Side-chain changes in a nanobody designed against a LuxR family regulator

The target is a LuxR family transcriptional regulator from Nocardioides, possibly just one domain of it. The site is a largely helical surface with adjoining loops, and the binder is a nanobody of 116 residues.

Target sequence: MSSNGVASLAPSLVNSPAGSPGFGEVQPPGVTVADTDLVLLSCLADGATLHEVARRLHISHRTASRRLSEICASLGVSRPIQAVAWAARRGLI

Starting nanobody: QVQLQESGGGLVQPGGSLRLSCAASGDRDNIQFMGWYRQSPGKQRELVATITSDDYKAHVYSVKGRFTISRENAKNAWYLQMNSLKPEDTGVYYCHASTLGGRQSWGQGTQVTVSS

Residues are numbered sequentially along each chain, not by an antibody scheme. Every structure and outcome here is a computational prediction, and none comes from an experiment.

In the starting model, the nanobody's CDR1 loop meets target D35, T36, V39 and L57. CDR2 extends across target V39 to C43, D46 and R56, CDR3 touches target H58, and the framework reaches target L38 and the loop around G91. Every change is in the binder, and each variant is built on, and compared with, the best design so far.

What does F33V do in CDR1? Prediction: a large gain in binding. F33 lies against target D35, T36, V39 and L57, and valine keeps all of these but L57. Elsewhere, binder S98 gains a hydrogen bond to target D35 and binder Y61 a backbone hydrogen bond to target G91, while binder V60 leaves target L38. The smaller side chain may let the surrounding interface settle more favorably. F33V is carried forward.

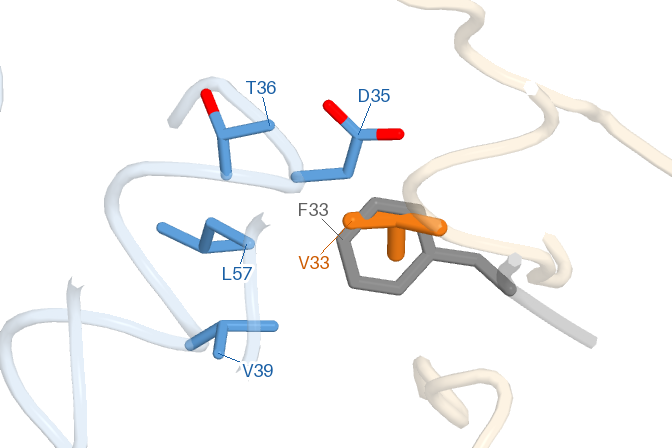
F33V beside target D35, T36, V39 and L57, with the old side chain gray, the new one orange and target residues blue. Only one of the repeated predictions is pictured each time, with dashes for its possible hydrogen bonds; only those that persist from model to model count as bonds in the text.

How do T52Q and Y56E fare together in CDR2? Prediction: binding is greatly reduced. T52 rests on target V39 and R56. Y56 lies against target V39, S42, C43 and R56, and hydrogen-bonds to target D46 and the backbone of S42 and C43. The variant cannot be placed reliably on the target, and this pair alone does not show which change is responsible.

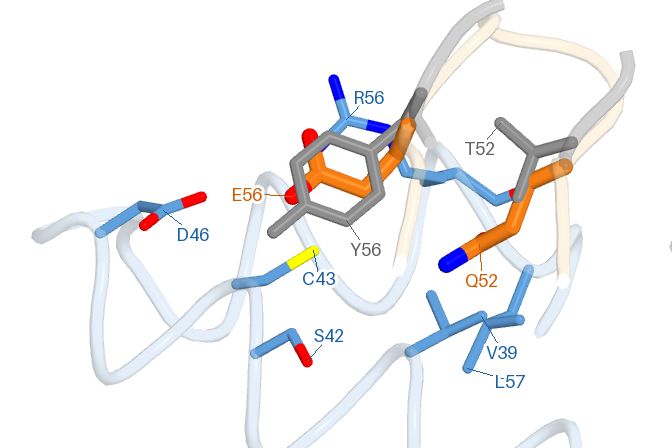
T52Q and Y56E laid onto the earlier pose, near target V39, D46 and R56.

What follows from Y56P alone? Prediction: the change is strongly deleterious. No dependable binding arrangement emerges. Proline has neither the aromatic ring that covers target V39 and R56 nor a hydroxyl to offer target D46, and its constrained backbone may also distort CDR2.

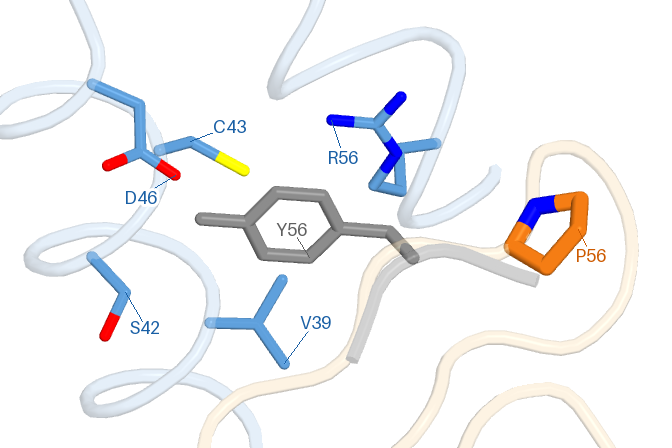
Y56P laid onto the earlier pose, with target V39, S42, C43, D46 and R56.

What is the effect of D54T, also in CDR2? Prediction: the variant binds far worse. D54 forms a salt bridge with target R56. In a shifted pose, threonine touches target R56 and H58 and hydrogen-bonds to the R56 backbone. These neutral contacts apparently cannot replace the pairing of opposite charges.

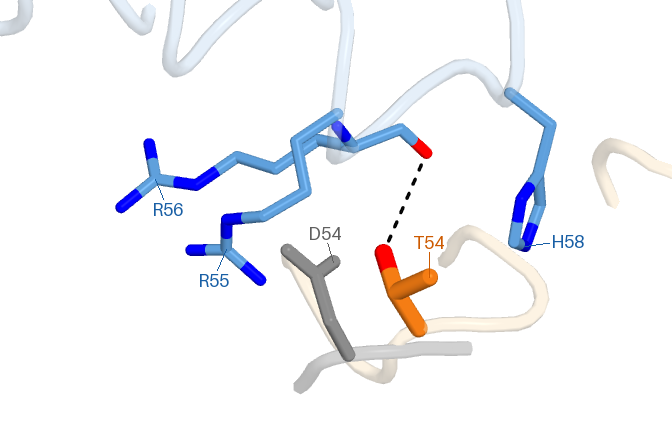
D54T with target R55, R56 and H58.

How does S98L in CDR3 affect binding? Prediction: it is harmful. The serine's hydrogen bond to target D35 gives way to a glancing contact with target T36. The pose moves, with binder L47 reaching target A34 and binder V33 leaving target V39. Leucine cannot donate a side-chain hydrogen bond to a carboxylate, which may account for the loss.

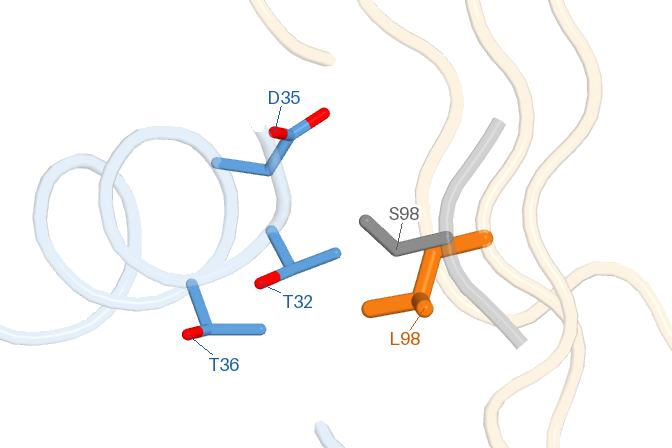
S98L with target T32, D35 and T36.

What happens with A58V in CDR2? Prediction: binding is improved. Alanine touches target L38, whereas valine sits against target S42 in an adjusted pose, and binder Y56 gains a hydrogen bond to the side chain of that serine. The larger, branched residue may help by seating CDR2 better against the helix. A58V joins F33V in the best design so far.

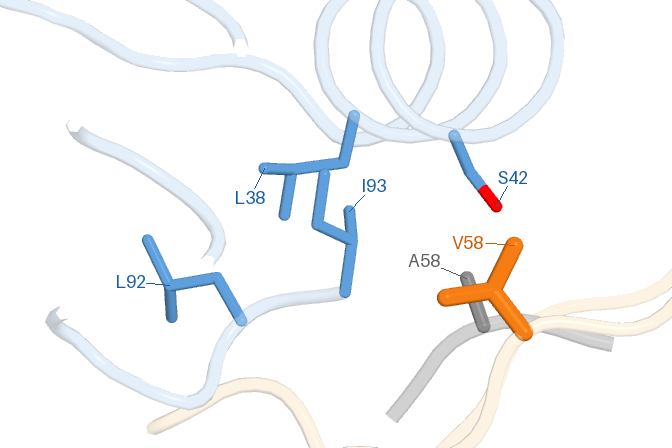
A58V with target L38, S42, L92 and I93.

How does Y56W compare? Prediction: a large loss of binding. The tyrosine's packing and its hydrogen bonds to target S42, C43 and D46 are replaced by no well-defined interface. Tryptophan is aromatic too, but it is bulkier and holds its hydrogen-bond donor elsewhere, so it probably fits this spot poorly.

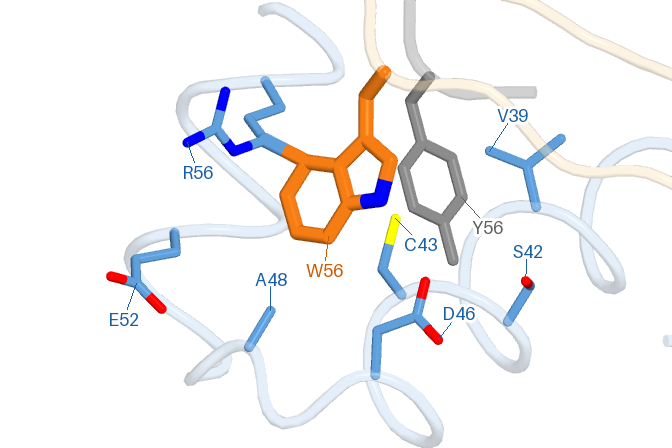
Y56W with target V39, S42, C43, D46 and R56.

And what of Y56F? Prediction: the variant binds worse. Phenylalanine preserves the packing on target V39, S42, C43 and R56, but the hydrogen bonds disappear with the hydroxyl. The loss is smaller than with proline or tryptophan, suggesting that a ring of this size holds the pose and the hydroxyl adds to its predicted strength.

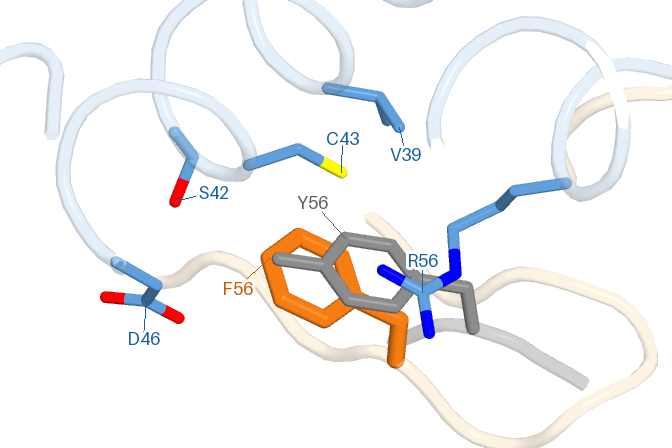
Y56F with target V39, S42, C43, D46 and R56.

What comes of combining T50E and Y56E in CDR2? Prediction: the pair is very harmful. T50 lies against target D35 and Y56 bonds to target D46, but the variant finds no convincing pose. Each glutamate would bring negative charge toward an aspartate, so repulsion is plausible, though the two effects cannot be separated.

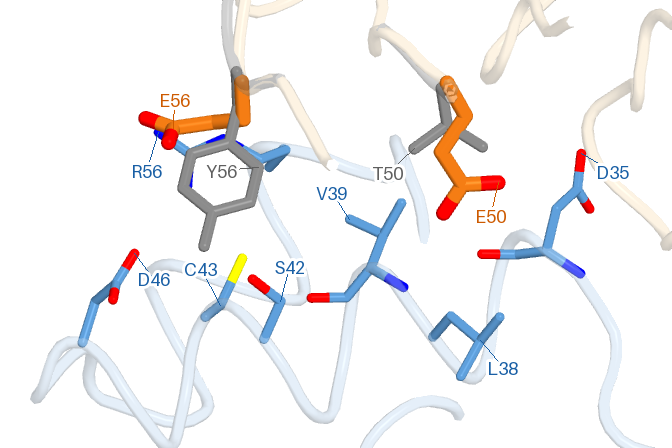
T50E and Y56E laid onto the earlier pose, near target D35, V39, D46 and R56.

What about D54Q together with Y56W? Prediction: binding is sharply reduced. The binder's position on the target becomes uncertain. Glutamine lacks the charge for the salt bridge to target R56, but Y56W gives a large predicted loss by itself, so this variant says little about glutamine.

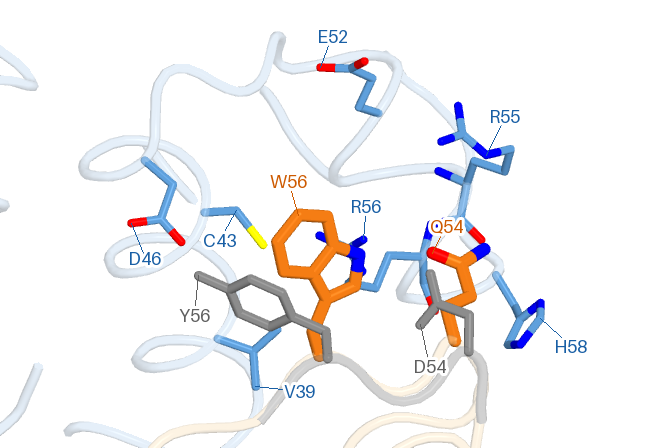
D54Q and Y56W laid onto the earlier pose, near target V39, D46, R56 and H58.

What does T52Q do by itself? Prediction: it is strongly deleterious. Even with binder Y56 retained, no trustworthy pose remains. Threonine tucks against target V39 and R56, and the longer glutamine may not have room there.

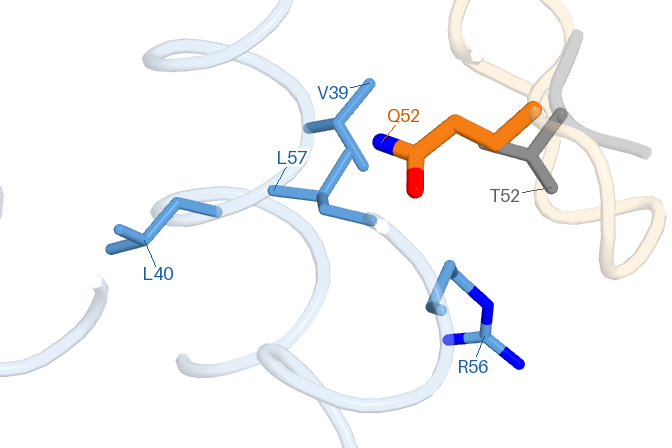
T52Q laid onto the earlier pose, with target V39, L40, R56 and L57.

How does H96R in CDR3 fare? Prediction: a loss of binding. Histidine hydrogen-bonds to target D35. Arginine makes a salt bridge to it instead, the pose shifts, and both R96 and binder Y37 touch target V6. These contacts look favorable and do not explain the result, a reminder that adding a salt bridge need not improve a design.

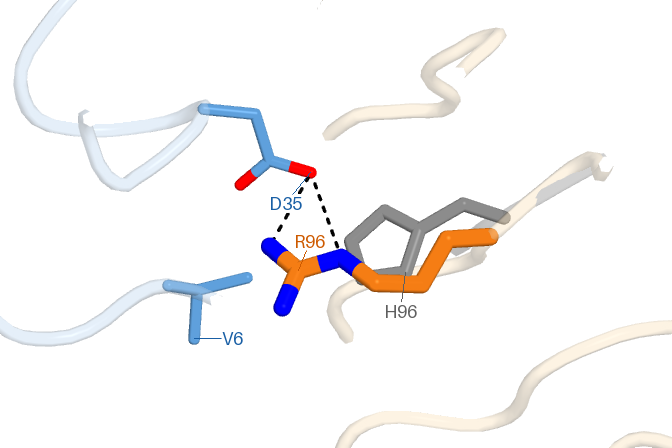
H96R with target V6 and D35, the old binder laid onto the new pose.

What is the result of D54G? Prediction: the variant binds much worse. It has no reliable placement on the target. Glycine removes the side chain that pairs with target R56 and may also make CDR2 more flexible.

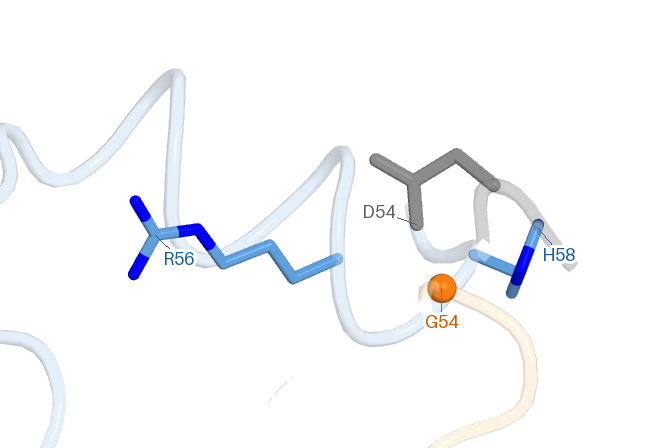
D54G with target R56 and H58.

How do V58S and H96Y act in combination? Prediction: they are highly harmful. V58 packs against target S42 and H96 bonds to target D35, and with both replaced the model settles on no clear complex. Serine may be too small or tyrosine too large, but neither change is tried alone.

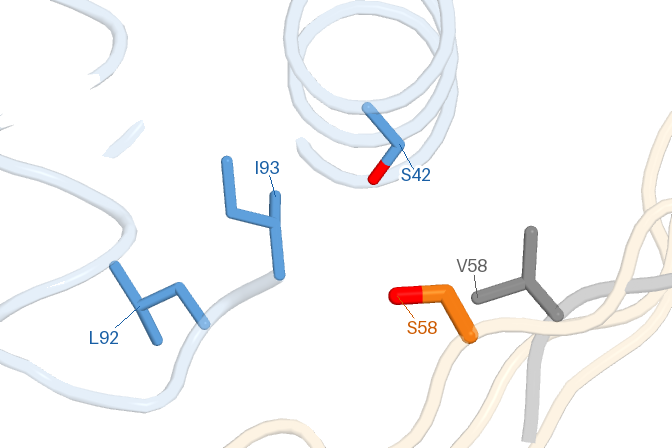
V58S with target S42, L92 and I93.

What does V58T do? Prediction: binding is essentially unchanged. The pose shifts, and threonine only grazes target S42, where valine packs. The two residues have nearly the same branched shape, so shape may matter more here than hydrophobicity or close contact with the serine. The best design so far keeps valine.

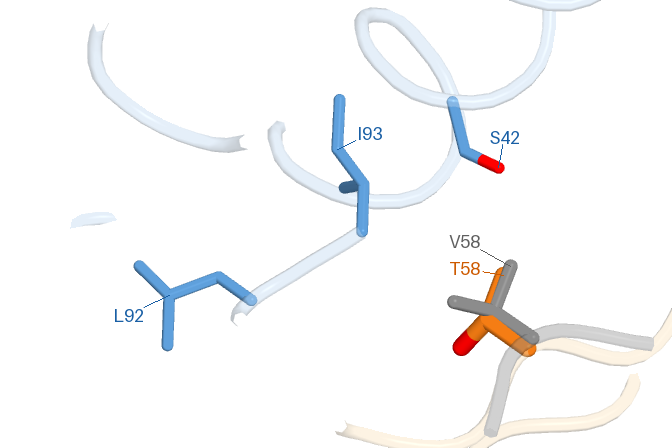
V58T with target S42, L92 and I93.

How does the design respond to D54E? Prediction: a large loss of binding. Glutamate keeps the negative charge, yet no credible pose is found. Together with the threonine and glycine variants, this suggests that pairing with target R56 takes both the charge and the shorter reach of aspartate.

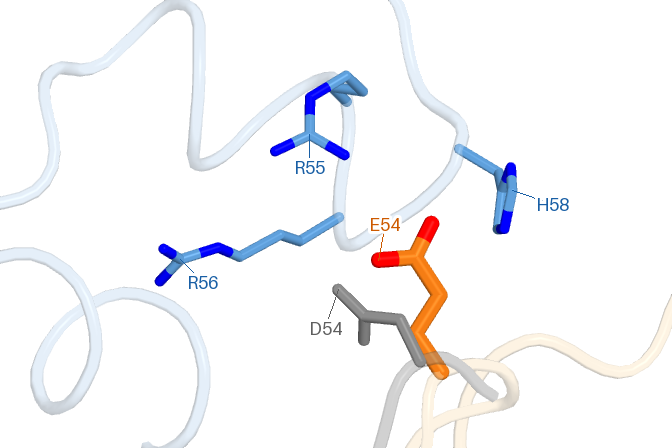
D54E with target R55, R56 and H58.

What happens with Y56L? Prediction: binding is greatly reduced. The binding mode is left unresolved. Leucine is hydrophobic but has no flat ring to lay over target V39 and R56, and no hydroxyl for target D46. Since phenylalanine retains a pose without the hydroxyl, the ring is probably the more serious loss.

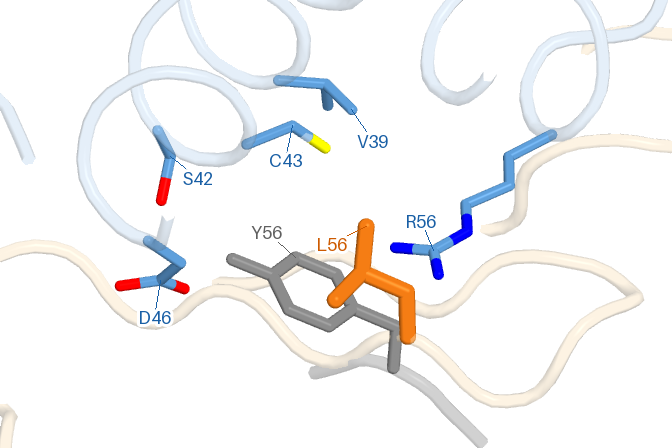
Y56L with target V39, S42, C43, D46 and R56.

What if D54T is paired with Q104P in CDR3? Prediction: the combination is strongly deleterious. Threonine again trades the salt bridge for a hydrogen bond to the backbone of target R56 and contact with target H58. As the pose moves, binder T52 leaves target R56 and binder Q32 settles against target L57. Neither residue at binder position 104 has a lasting target contact, and D54T alone is enough for a predicted loss of this size.

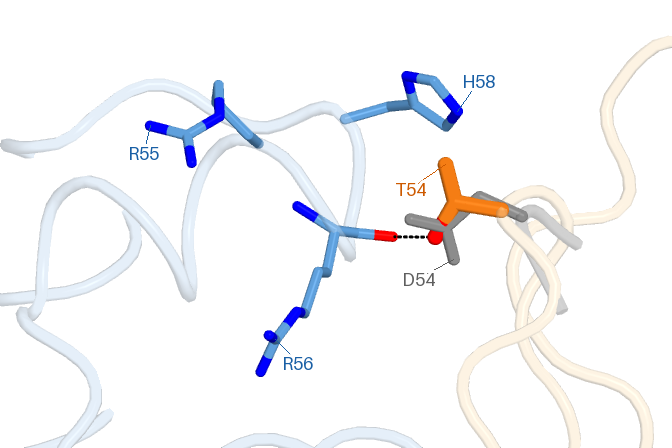
D54T with target R55, R56 and H58.

What do Q32N in CDR1 and Q104K in CDR3 do together? Prediction: the pair is beneficial. The shorter N32 keeps the hydrogen bond to the backbone of target L57, while K104 brushes target T36, where glutamine had no consistent contact. In the shifted pose, binder Y37 gains packing and hydrogen bonding with target D35. Binder V33 leaves target V39, and binder S53 and S98 lose their hydrogen bonds to target H58 and D35, respectively. This mixed exchange does not clearly explain the gain, and neither change can be credited alone. Both are carried forward.

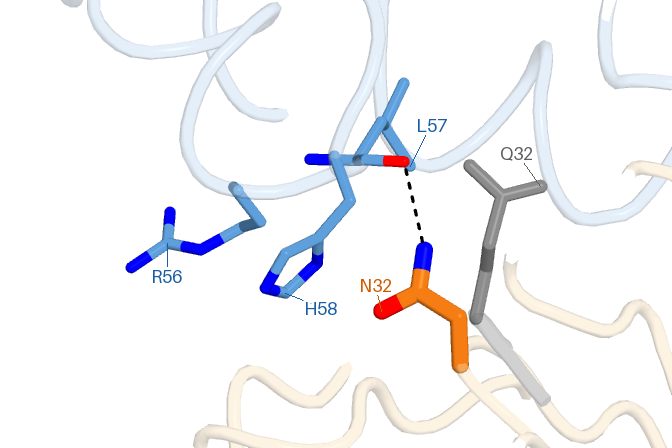
Q32N with target R56, L57 and H58, the old binder laid onto the new pose.

The best design overall carries Q32N, F33V, A58V and Q104K. It is predicted to bind far better than the starting nanobody, and its interface is modelled with confidence.

Final nanobody: QVQLQESGGGLVQPGGSLRLSCAASGDRDNINVMGWYRQSPGKQRELVATITSDDYKVHVYSVKGRFTISRENAKNAWYLQMNSLKPEDTGVYYCHASTLGGRKSWGQGTQVTVSS

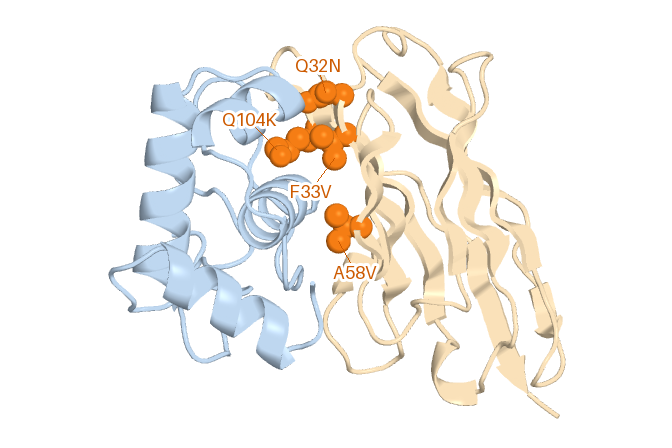
The final complex, with the target pale blue, the binder pale orange and the side chains that differ from the start as orange spheres.

Against this target, the predictions favor a binder anchored by CDR2. They call for tyrosine at binder position 56, its ring against target V39, S42, C43 and R56 and its hydroxyl within reach of target D46. Beside it they favor aspartate at 54 for the salt bridge to target R56, compact threonine at 52, and a small branched residue, valine or threonine, at 58.

Around target D35, the predictions prefer valine to phenylalanine at binder position 33, with hydrogen bonds supplied by binder Y37 and H96. At the edges, binder N32 and Y61 bond to the backbones of target L57 and G91, and binder L47, V60 and L100 rest on target L38, L92 and H58, respectively. Binder N32 and K104 are supported only as a pair.

The changes to avoid, by these predictions, are glutamine at binder position 52, arginine at 96, leucine at 98, and every replacement tried for D54 or Y56. Even the conservative D54E and Y56F are predicted to be harmful, so the site appears to care about side-chain length and hydrogen-bonding groups as well as broad chemical class.